# Mutating a minibinder against a Bacillota kinase domain

The binder covered a surface of strands, glycine-rich loop and helices, where hydrophobic patches lay among charged side chains. That surface belonged to a protein kinase domain-containing protein from Bacillota, and the sequence used may be just one domain of it. All structures and binding outcomes here were computed predictions, and none came from an assay.

Target sequence: MKLCLRCMHELSDDMVICPNCGYEEGTLPKEAYYLPAGILLGERYIIGKVLGYGGFGITYIGYDELLKRIVAIKEYFPSNFATRGLESRDVVIYSGEANEQYQAGLQRFISEAKRLAQFNQSDNIVHIYDCIQENKTGYIIMEYLEGKTVKELLKEKKKLEYLCKIKS

Starting binder, 80 residues: NPVKDFIRLALAILILILTGQSYLFSKEEIREELREIVDFVEDQGGNIDDFDVDDFDPDNEDDRDSLFELKDNLLEIENQ

Here is the predicted structure of the unmutated complex.
Amino acid sequence: MKLCLRCMHELSDDMVICPNCGYEEGTLPKEAYYLPAGILLGERYIIGKVLGYGGFGITYIGYDELLKRIVAIKEYFPSNFATRGLESRDVVIYSGEANEQYQAGLQRFISEAKRLAQFNQSDNIVHIYDCIQENKTGYIIMEYLEGKTVKELLKEKKKLEYLCKIKS
Amino acid sequence: NPVKDFIRLALAILILILTGQSYLFSKEEIREELREIVDFVEDQGGNIDDFDVDDFDPDNEDDRDSLFELKDNLLEIENQ
Repeated sequence: MKLCLRCMHELSDDMVICPNCGYEEGTLPKEAYYLPAGILLGERYIIGKVLGYGGFGITYIGYDELLKRIVAIKEYFPSNFATRGLESRDVVIYSGEANEQYQAGLQRFISEAKRLAQFNQSDNIVHIYDCIQENKTGYIIMEYLEGKTVKELLKEKKKLEYLCKIKS
Repeated sequence: NPVKDFIRLALAILILILTGQSYLFSKEEIREELREIVDFVEDQGGNIDDFDVDDFDPDNEDDRDSLFELKDNLLEIENQ
């Protein structure tokens, strides 16, 4: 048995196309600097396909091998200060002032994870599970939300705005 | 209580943005959701200083700090 790297559904070893989401094994990454899908992070989390990219971070779907659940994994990756080679794990940090900015940004990334983790869980639908430093960068492991669930949250918020006399 | 329910959904959306799980949204969609939350907070008497939602960038440190301030305002309103 193996996992679909796009949706983390279990597959038989001989399947090439995931019956759950249609992902084809061997699909090349959209960008060469993404962390390779299928690697094991922190001896625990399988890295899957990229869910999204911001200027200072890449978000992947992942799988917690210990707790057998899907996670989202945010990687600190400031493209202005660092890169990564094809099929490489380690971030390559630019020299000079870029290195100093990289290191400062990494500490802020970790500090934000701590701030988010202190947020009252009774009001939080996205839980922060873990924070790891590896591959010369940092990672936040968190609860994965499917896109359908996010769209349902937005619909409900719009409905409640109307009931609260809040104009959009 | 629709007000408390709205606050909880707004908090969820702020956490999605801060955690990078807002990847299904365009920057303009994020700004629209934030405008609605800021308008709500101001209507409830909250104080959101120096936050320009129209220029919001989730990769900007000061803009992310504004989201934490917005979160604190929402929690304060909920506890009233």

The binder's first helix ran from target C164 and L160 toward F119, and the following loop reached the target's strands. Its second helix lay by target K157, and its third faced R108, E112 and F119. A script chose the mutations, always in the binder, and applied them to the current lead, initially the starting design.

## Trial 1: Y to W at position 23, E to D at position 61

Once these mutations were in, predicted affinity was about the same, and the lead stood. The larger ring at 23 kept target L51 and exchanged G52 for T59. The shorter acid at 61 preserved the salt bridge to target R108. Both apparently did much the same job as before.

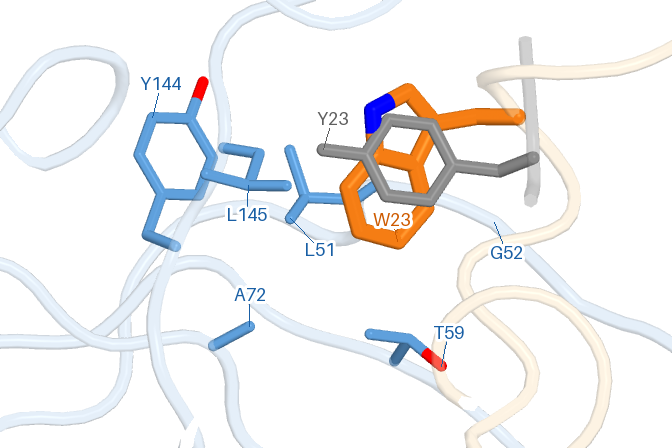
Y to W at position 23 near target L51, G52 and T59, with the old side chain gray, the new one orange and target residues blue. These views use one predicted model apiece and draw its polar contacts as dashes; the text counts only contacts that most of the models share.

## Trial 2: L to H at position 9, A to Y at position 12

Against the current lead, this pair likely tied on predicted binding and was dropped. Histidine kept leucine's contacts and added target L153. Alanine had only grazed target I125, whereas tyrosine also reached N124, V126, L145 and L153. The extra packing brought no evident gain.

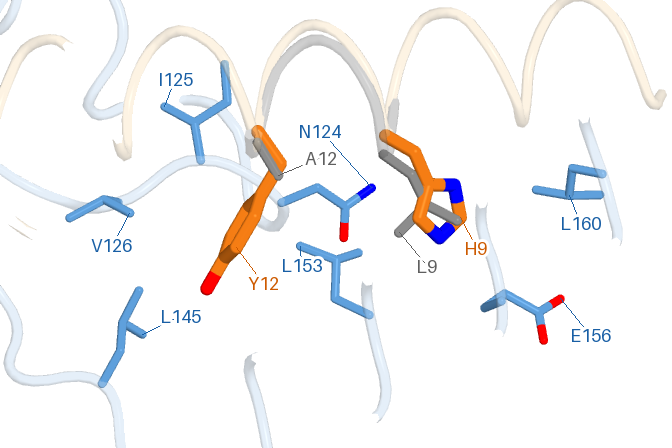
L to H at position 9 and A to Y at position 12, near target I125, L145 and L153.

## Trial 3: D to E at position 5, F to Y at position 6, E to P at position 61

The takeaway was that predicted binding improved greatly, making this the current lead. The binder's E5 still touched target L160, while Y6 added C164 to its contacts with K157, L160 and E161. Proline gave up the salt bridge to target R108 but still packed there. It may have steadied the third helix, though no mutation could be credited alone.

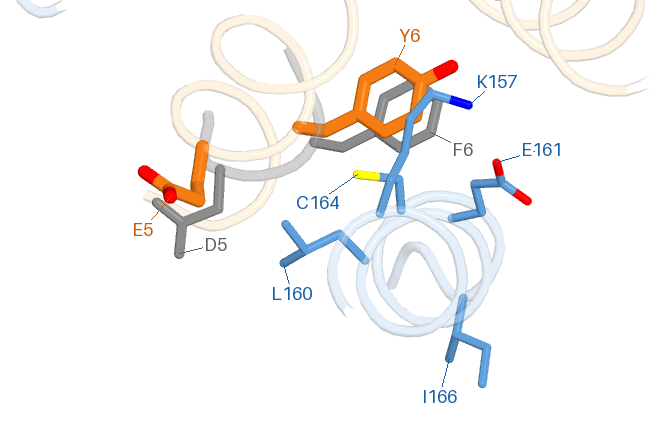
F to Y at position 6 and D to E at position 5, near target K157, L160, E161 and C164.

## Trial 4: I to V at position 15, P to L at position 61

With these in the sequence, modelled affinity hardly changed, so neither was kept. Valine retained target F119 and V126, and leucine added F56 alongside R108. Both sites seemed to tolerate a modest nonpolar swap, suggesting that proline itself was not essential.

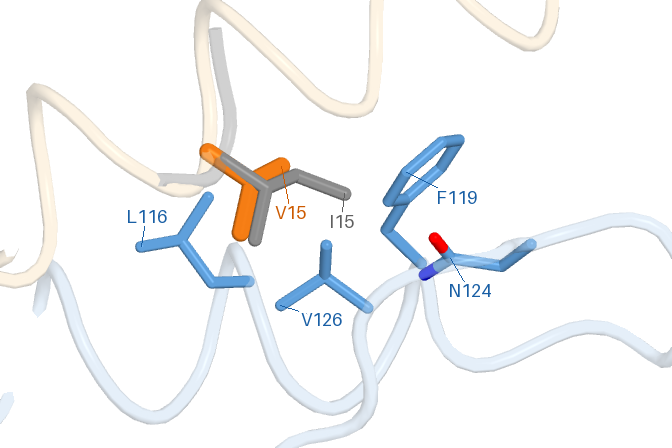
I to V at position 15, near target F119 and V126.

## Trial 5: E to A at position 5, L to Y at position 9, E to Q at position 36

This set was predicted to lose to the current lead, and the pose shifted. Alanine let go of target L160, and glutamine lost the salt bridge to K157. Tyrosine only brushed target L154, where leucine had packed against L153, E156 and K157. Its ring may have been too bulky, and the binder's Y6 also lost contacts.

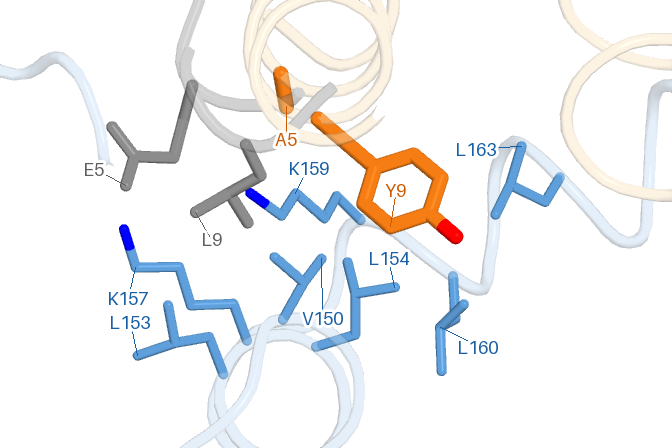
L to Y at position 9 and E to A at position 5, near target L153, K157 and L160.

## Trial 6: A to I at position 10, F to Y at position 68

Here, computed binding deteriorated, and the lead stayed. Isoleucine pressed on target K157, which alanine had scarcely reached. Tyrosine kept target E112, R115 and L116 and added a hydrogen bond to E112. These gains did not explain the decline, though the binder's G20 lost its backbone hydrogen bond to target T59.

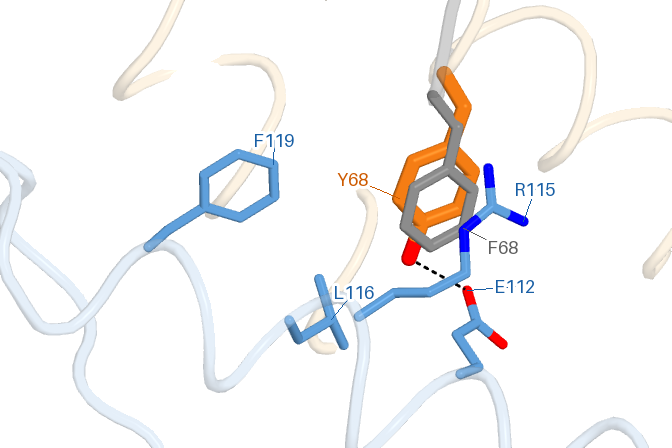
F to Y at position 68, near target E112, R115 and L116.

## Trial 7: L to F at position 18, E to N at position 33

Once both were made, predicted affinity was lower, and they were discarded. Phenylalanine kept target L116 and added E112, but the backbone hydrogen bond to K74 disappeared. Asparagine left target L154 and replaced the K157 salt bridge with a neutral hydrogen bond. Either may have cost binding, and the binder's G20 again lost target T59.

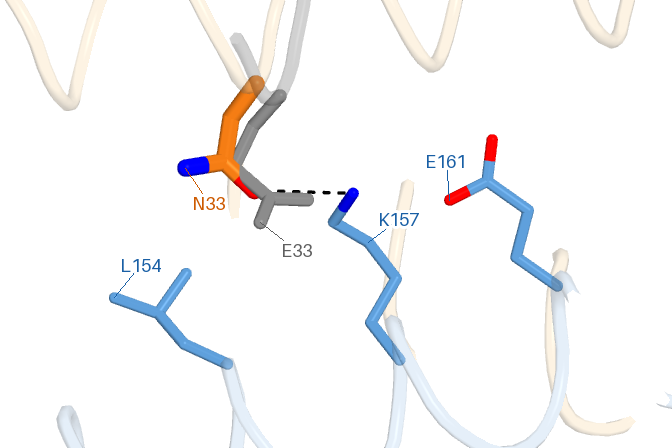
E to N at position 33, near target L154, K157 and E161.

## Trial 8: I to P at position 15, F to L at position 25, Q to H at position 44

Against the current lead, these mutations likely lost on predicted binding. Proline kept target F119 but not V126, and may have distorted the first helix by removing a backbone hydrogen-bond donor. Leucine held target L154 but lost V150. Position 44, previously without steady contact, just grazed target S168.

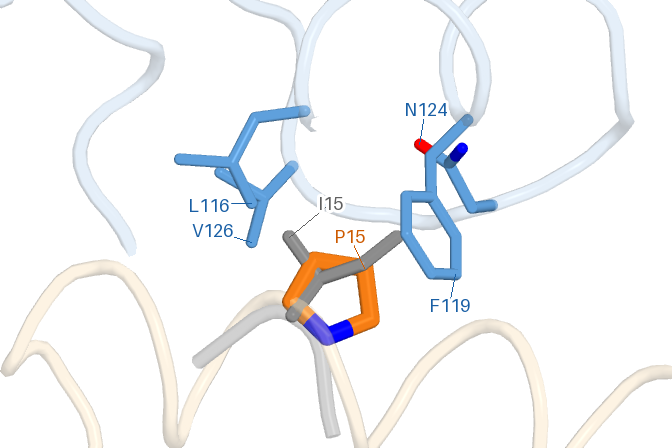
I to P at position 15, near target F119 and V126.

## Trial 9: V to S at position 3, E to N at position 36

The upshot was that modelled binding held steady, leaving the lead unchanged. Serine, like valine, only skimmed target C164. Asparagine gave up the salt bridge to target K157 but turned a like-charge approach to E161 into a hydrogen bond. Those effects plausibly cancelled.

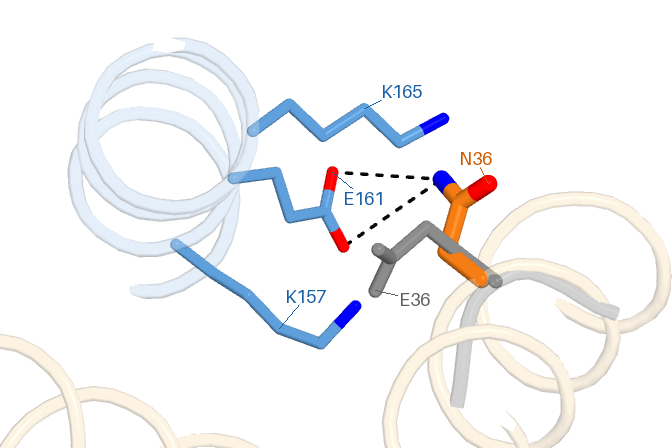
E to N at position 36, near target K157 and E161.

## Trial 10: E to D at position 33, E to N at position 36, D to E at position 59

With these in place, computed affinity fell, and none was kept. The binder's D33 still paired with target K157 but lost L154, while N36 again bonded to E161. The longer E59 touched target G55 but lost its backbone hydrogen bond and the F56 contact. Since N36 had been tolerated before, the other mutations seemed likelier causes.

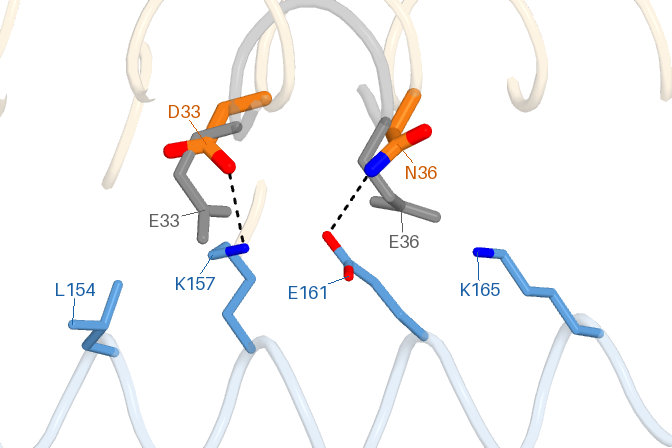
E to D at position 33 and E to N at position 36, near target L154, K157 and E161.

## Trial 11: Y to F at position 6, L to Y at position 24

The current lead was predicted to outbind this pair. Phenylalanine kept all of tyrosine's packing, including target C164. At 24, tyrosine retained target V150 and added a hydrogen bond to the G147 backbone. The contacts offered no clear explanation.

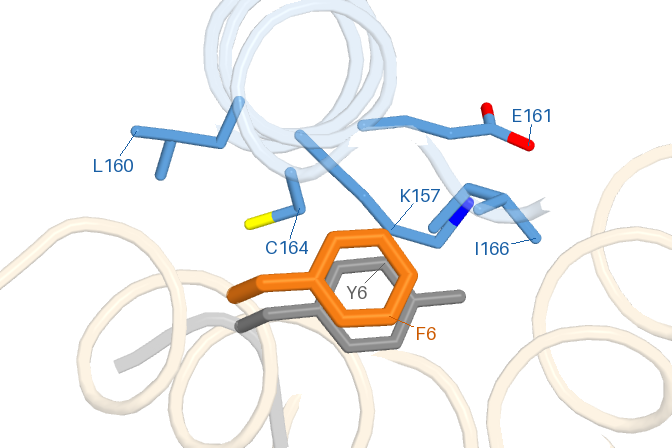
Y to F at position 6, near target K157, L160, E161 and C164.

## Trial 12: L to I at position 9, L to I at position 16

The takeaway here was that predicted binding improved, and both were carried forward. The binder's I9 kept target L153, E156 and K157, while I16 kept L145 but lost V126. The binder's Q21 regained a hydrogen bond to the target's L145 backbone. The branched side chains perhaps seated the helix better, though the contacts did not settle this.

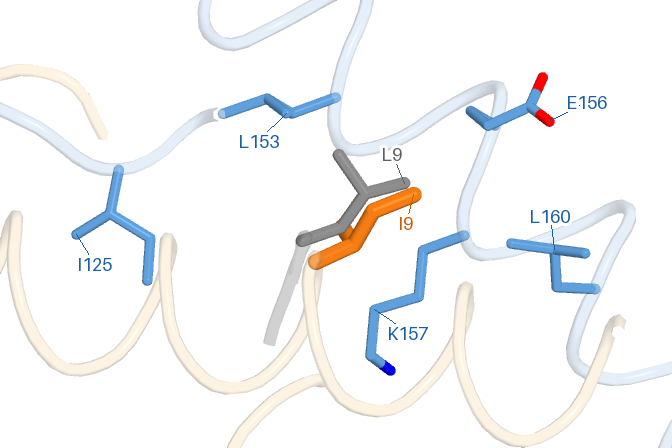
L to I at position 9, near target L153, E156 and K157.

## Trial 13: D to G at position 50, K to I at position 71

Once these were in, modelled affinity was higher, and this became the current lead. Position 50 had no steady contact before or after. Isoleucine, like lysine, packed on target F119, and an uncharged side chain plausibly suited that ring better. Glycine's effect on its loop could not be separated out.

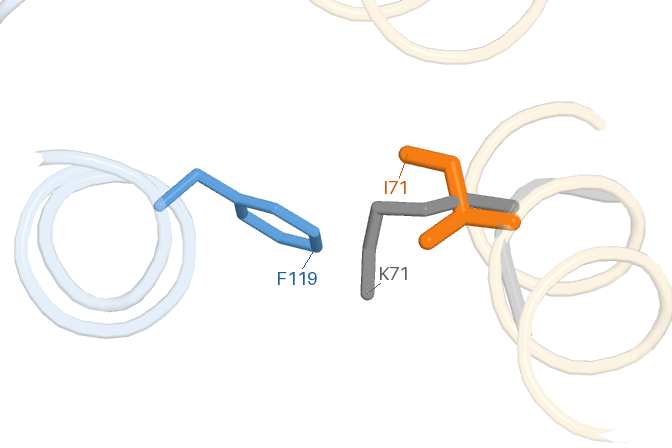
K to I at position 71, beside target F119.

## Trial 14: F to W at position 25, D to W at position 59, D to Y at position 72

Against the current lead, this set was predicted to lose heavily, and it could not be placed reliably on the target. Previously, the binder's F25 had covered target V150 and L154, D59 had bonded to the G55 and F56 backbone, and D72 had paired with R115. Large rings may have disrupted any of these.

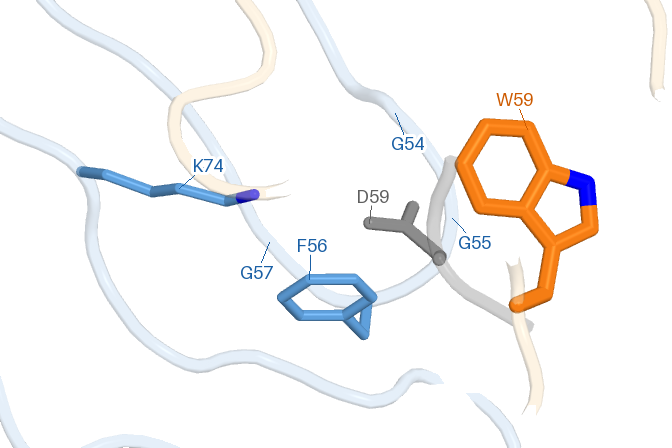
D to W at position 59, with target G54, G55 and F56.

## Trial 15: L to G at position 24, P to Y at position 61

In short, computed binding deteriorated sharply, the pose moved, and the lead stood. Glycine removed leucine's packing on target L145 and V150, probably loosening the loop. Tyrosine kept target R108 and bonded to the G105 backbone, but the binder's G20 lost its bond to target T59.

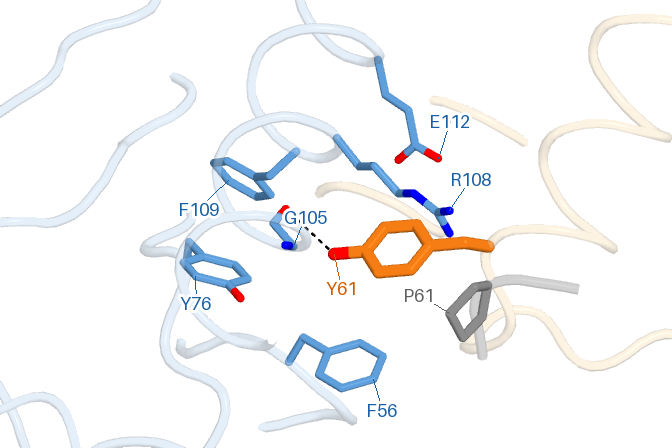
P to Y at position 61, near target G105 and R108.

## Trial 16: V to L at position 3, D to W at position 72

With this pair, predicted affinity was far lower, and it was dropped. In the shifted pose, leucine lost target C164 and tryptophan made no steady contact in place of the R115 salt bridge. Both trials that removed this acid fared badly, hinting that it mattered, though neither isolated it.

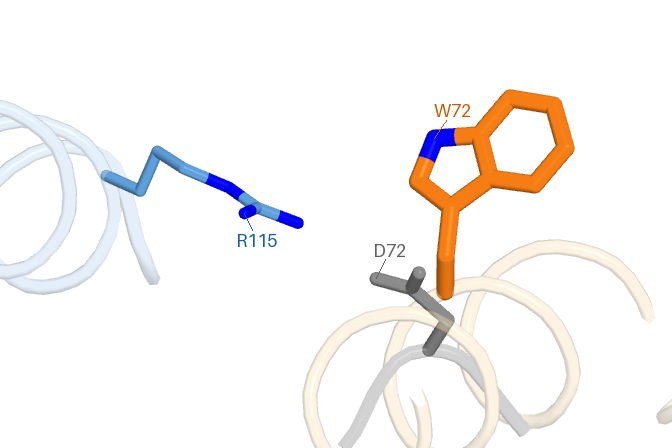
D to W at position 72, with target R115.

## Trial 17: P to R at position 2, Y to V at position 23

These mutations lost to the current lead by a wide predicted margin, and the pose shifted. Arginine lost proline's light touch on target L160, L163 and C164. Valine lost tyrosine's packing on target L51, G52 and T59. Tryptophan's earlier tolerance suggested that this site needed a large ring.

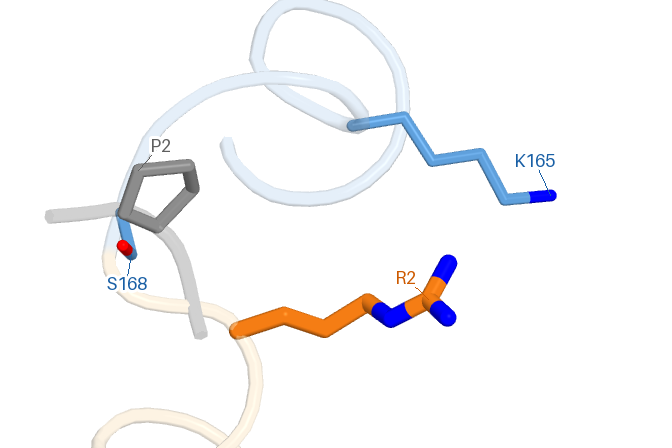
P to R at position 2, with the old binder laid onto the new pose near target K165 and S168.

## The resulting design

The best design came from trial 13, with a confidently modelled interface and far better predicted binding than the start. It carried the new residues E5, Y6, I9, I16, G50, P61 and I71.

Final binder: NPVKEYIRIALAILIIILTGQSYLFSKEEIREELREIVDFVEDQGGNIDGFDVDDFDPDNPDDRDSLFELIDNLLEIENQ

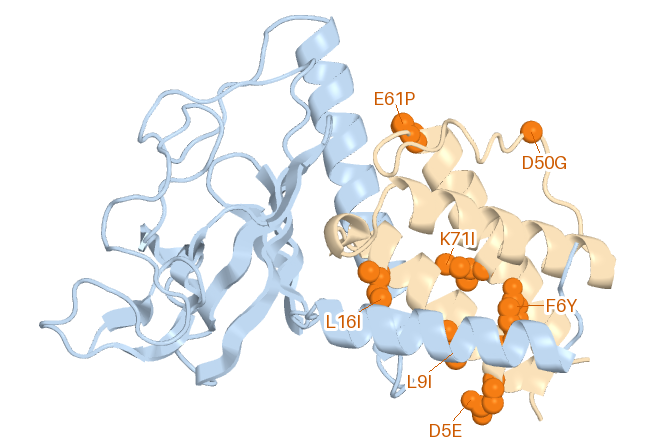
The whole final complex, with the target pale blue, the binder pale orange and side chains that differ from the start as orange spheres.

## What the predictions favor

Because mutations came in groups, these preferences remain inferences. Along the binder's first helix, the predictions favor an aromatic at 6 against target K157, L160 and E161, and aliphatic side chains at 9, 15, 16 and 18 against L153, F119, L145 and L116. In the following loop, they favor G20 and Q21 bonding to target T59 and the E143 and L145 backbone, a large ring at 23 on L51, and hydrophobic residues at 24 and 25 over V150. Elsewhere, they favor binder F68 on target L116, I71 on F119, and a modest side chain at 61 by R108. Acids appear suited to binder positions 33, 59 and 72, facing target K157, the glycine-rich loop and R115.

The predictions argue against proline within the first helix at 15, small residues at 23 or 24, large rings at 59, 61 or 72, and tyrosine at 9. They also caution against added contacts that come at the cost of the bond between binder G20 and target T59.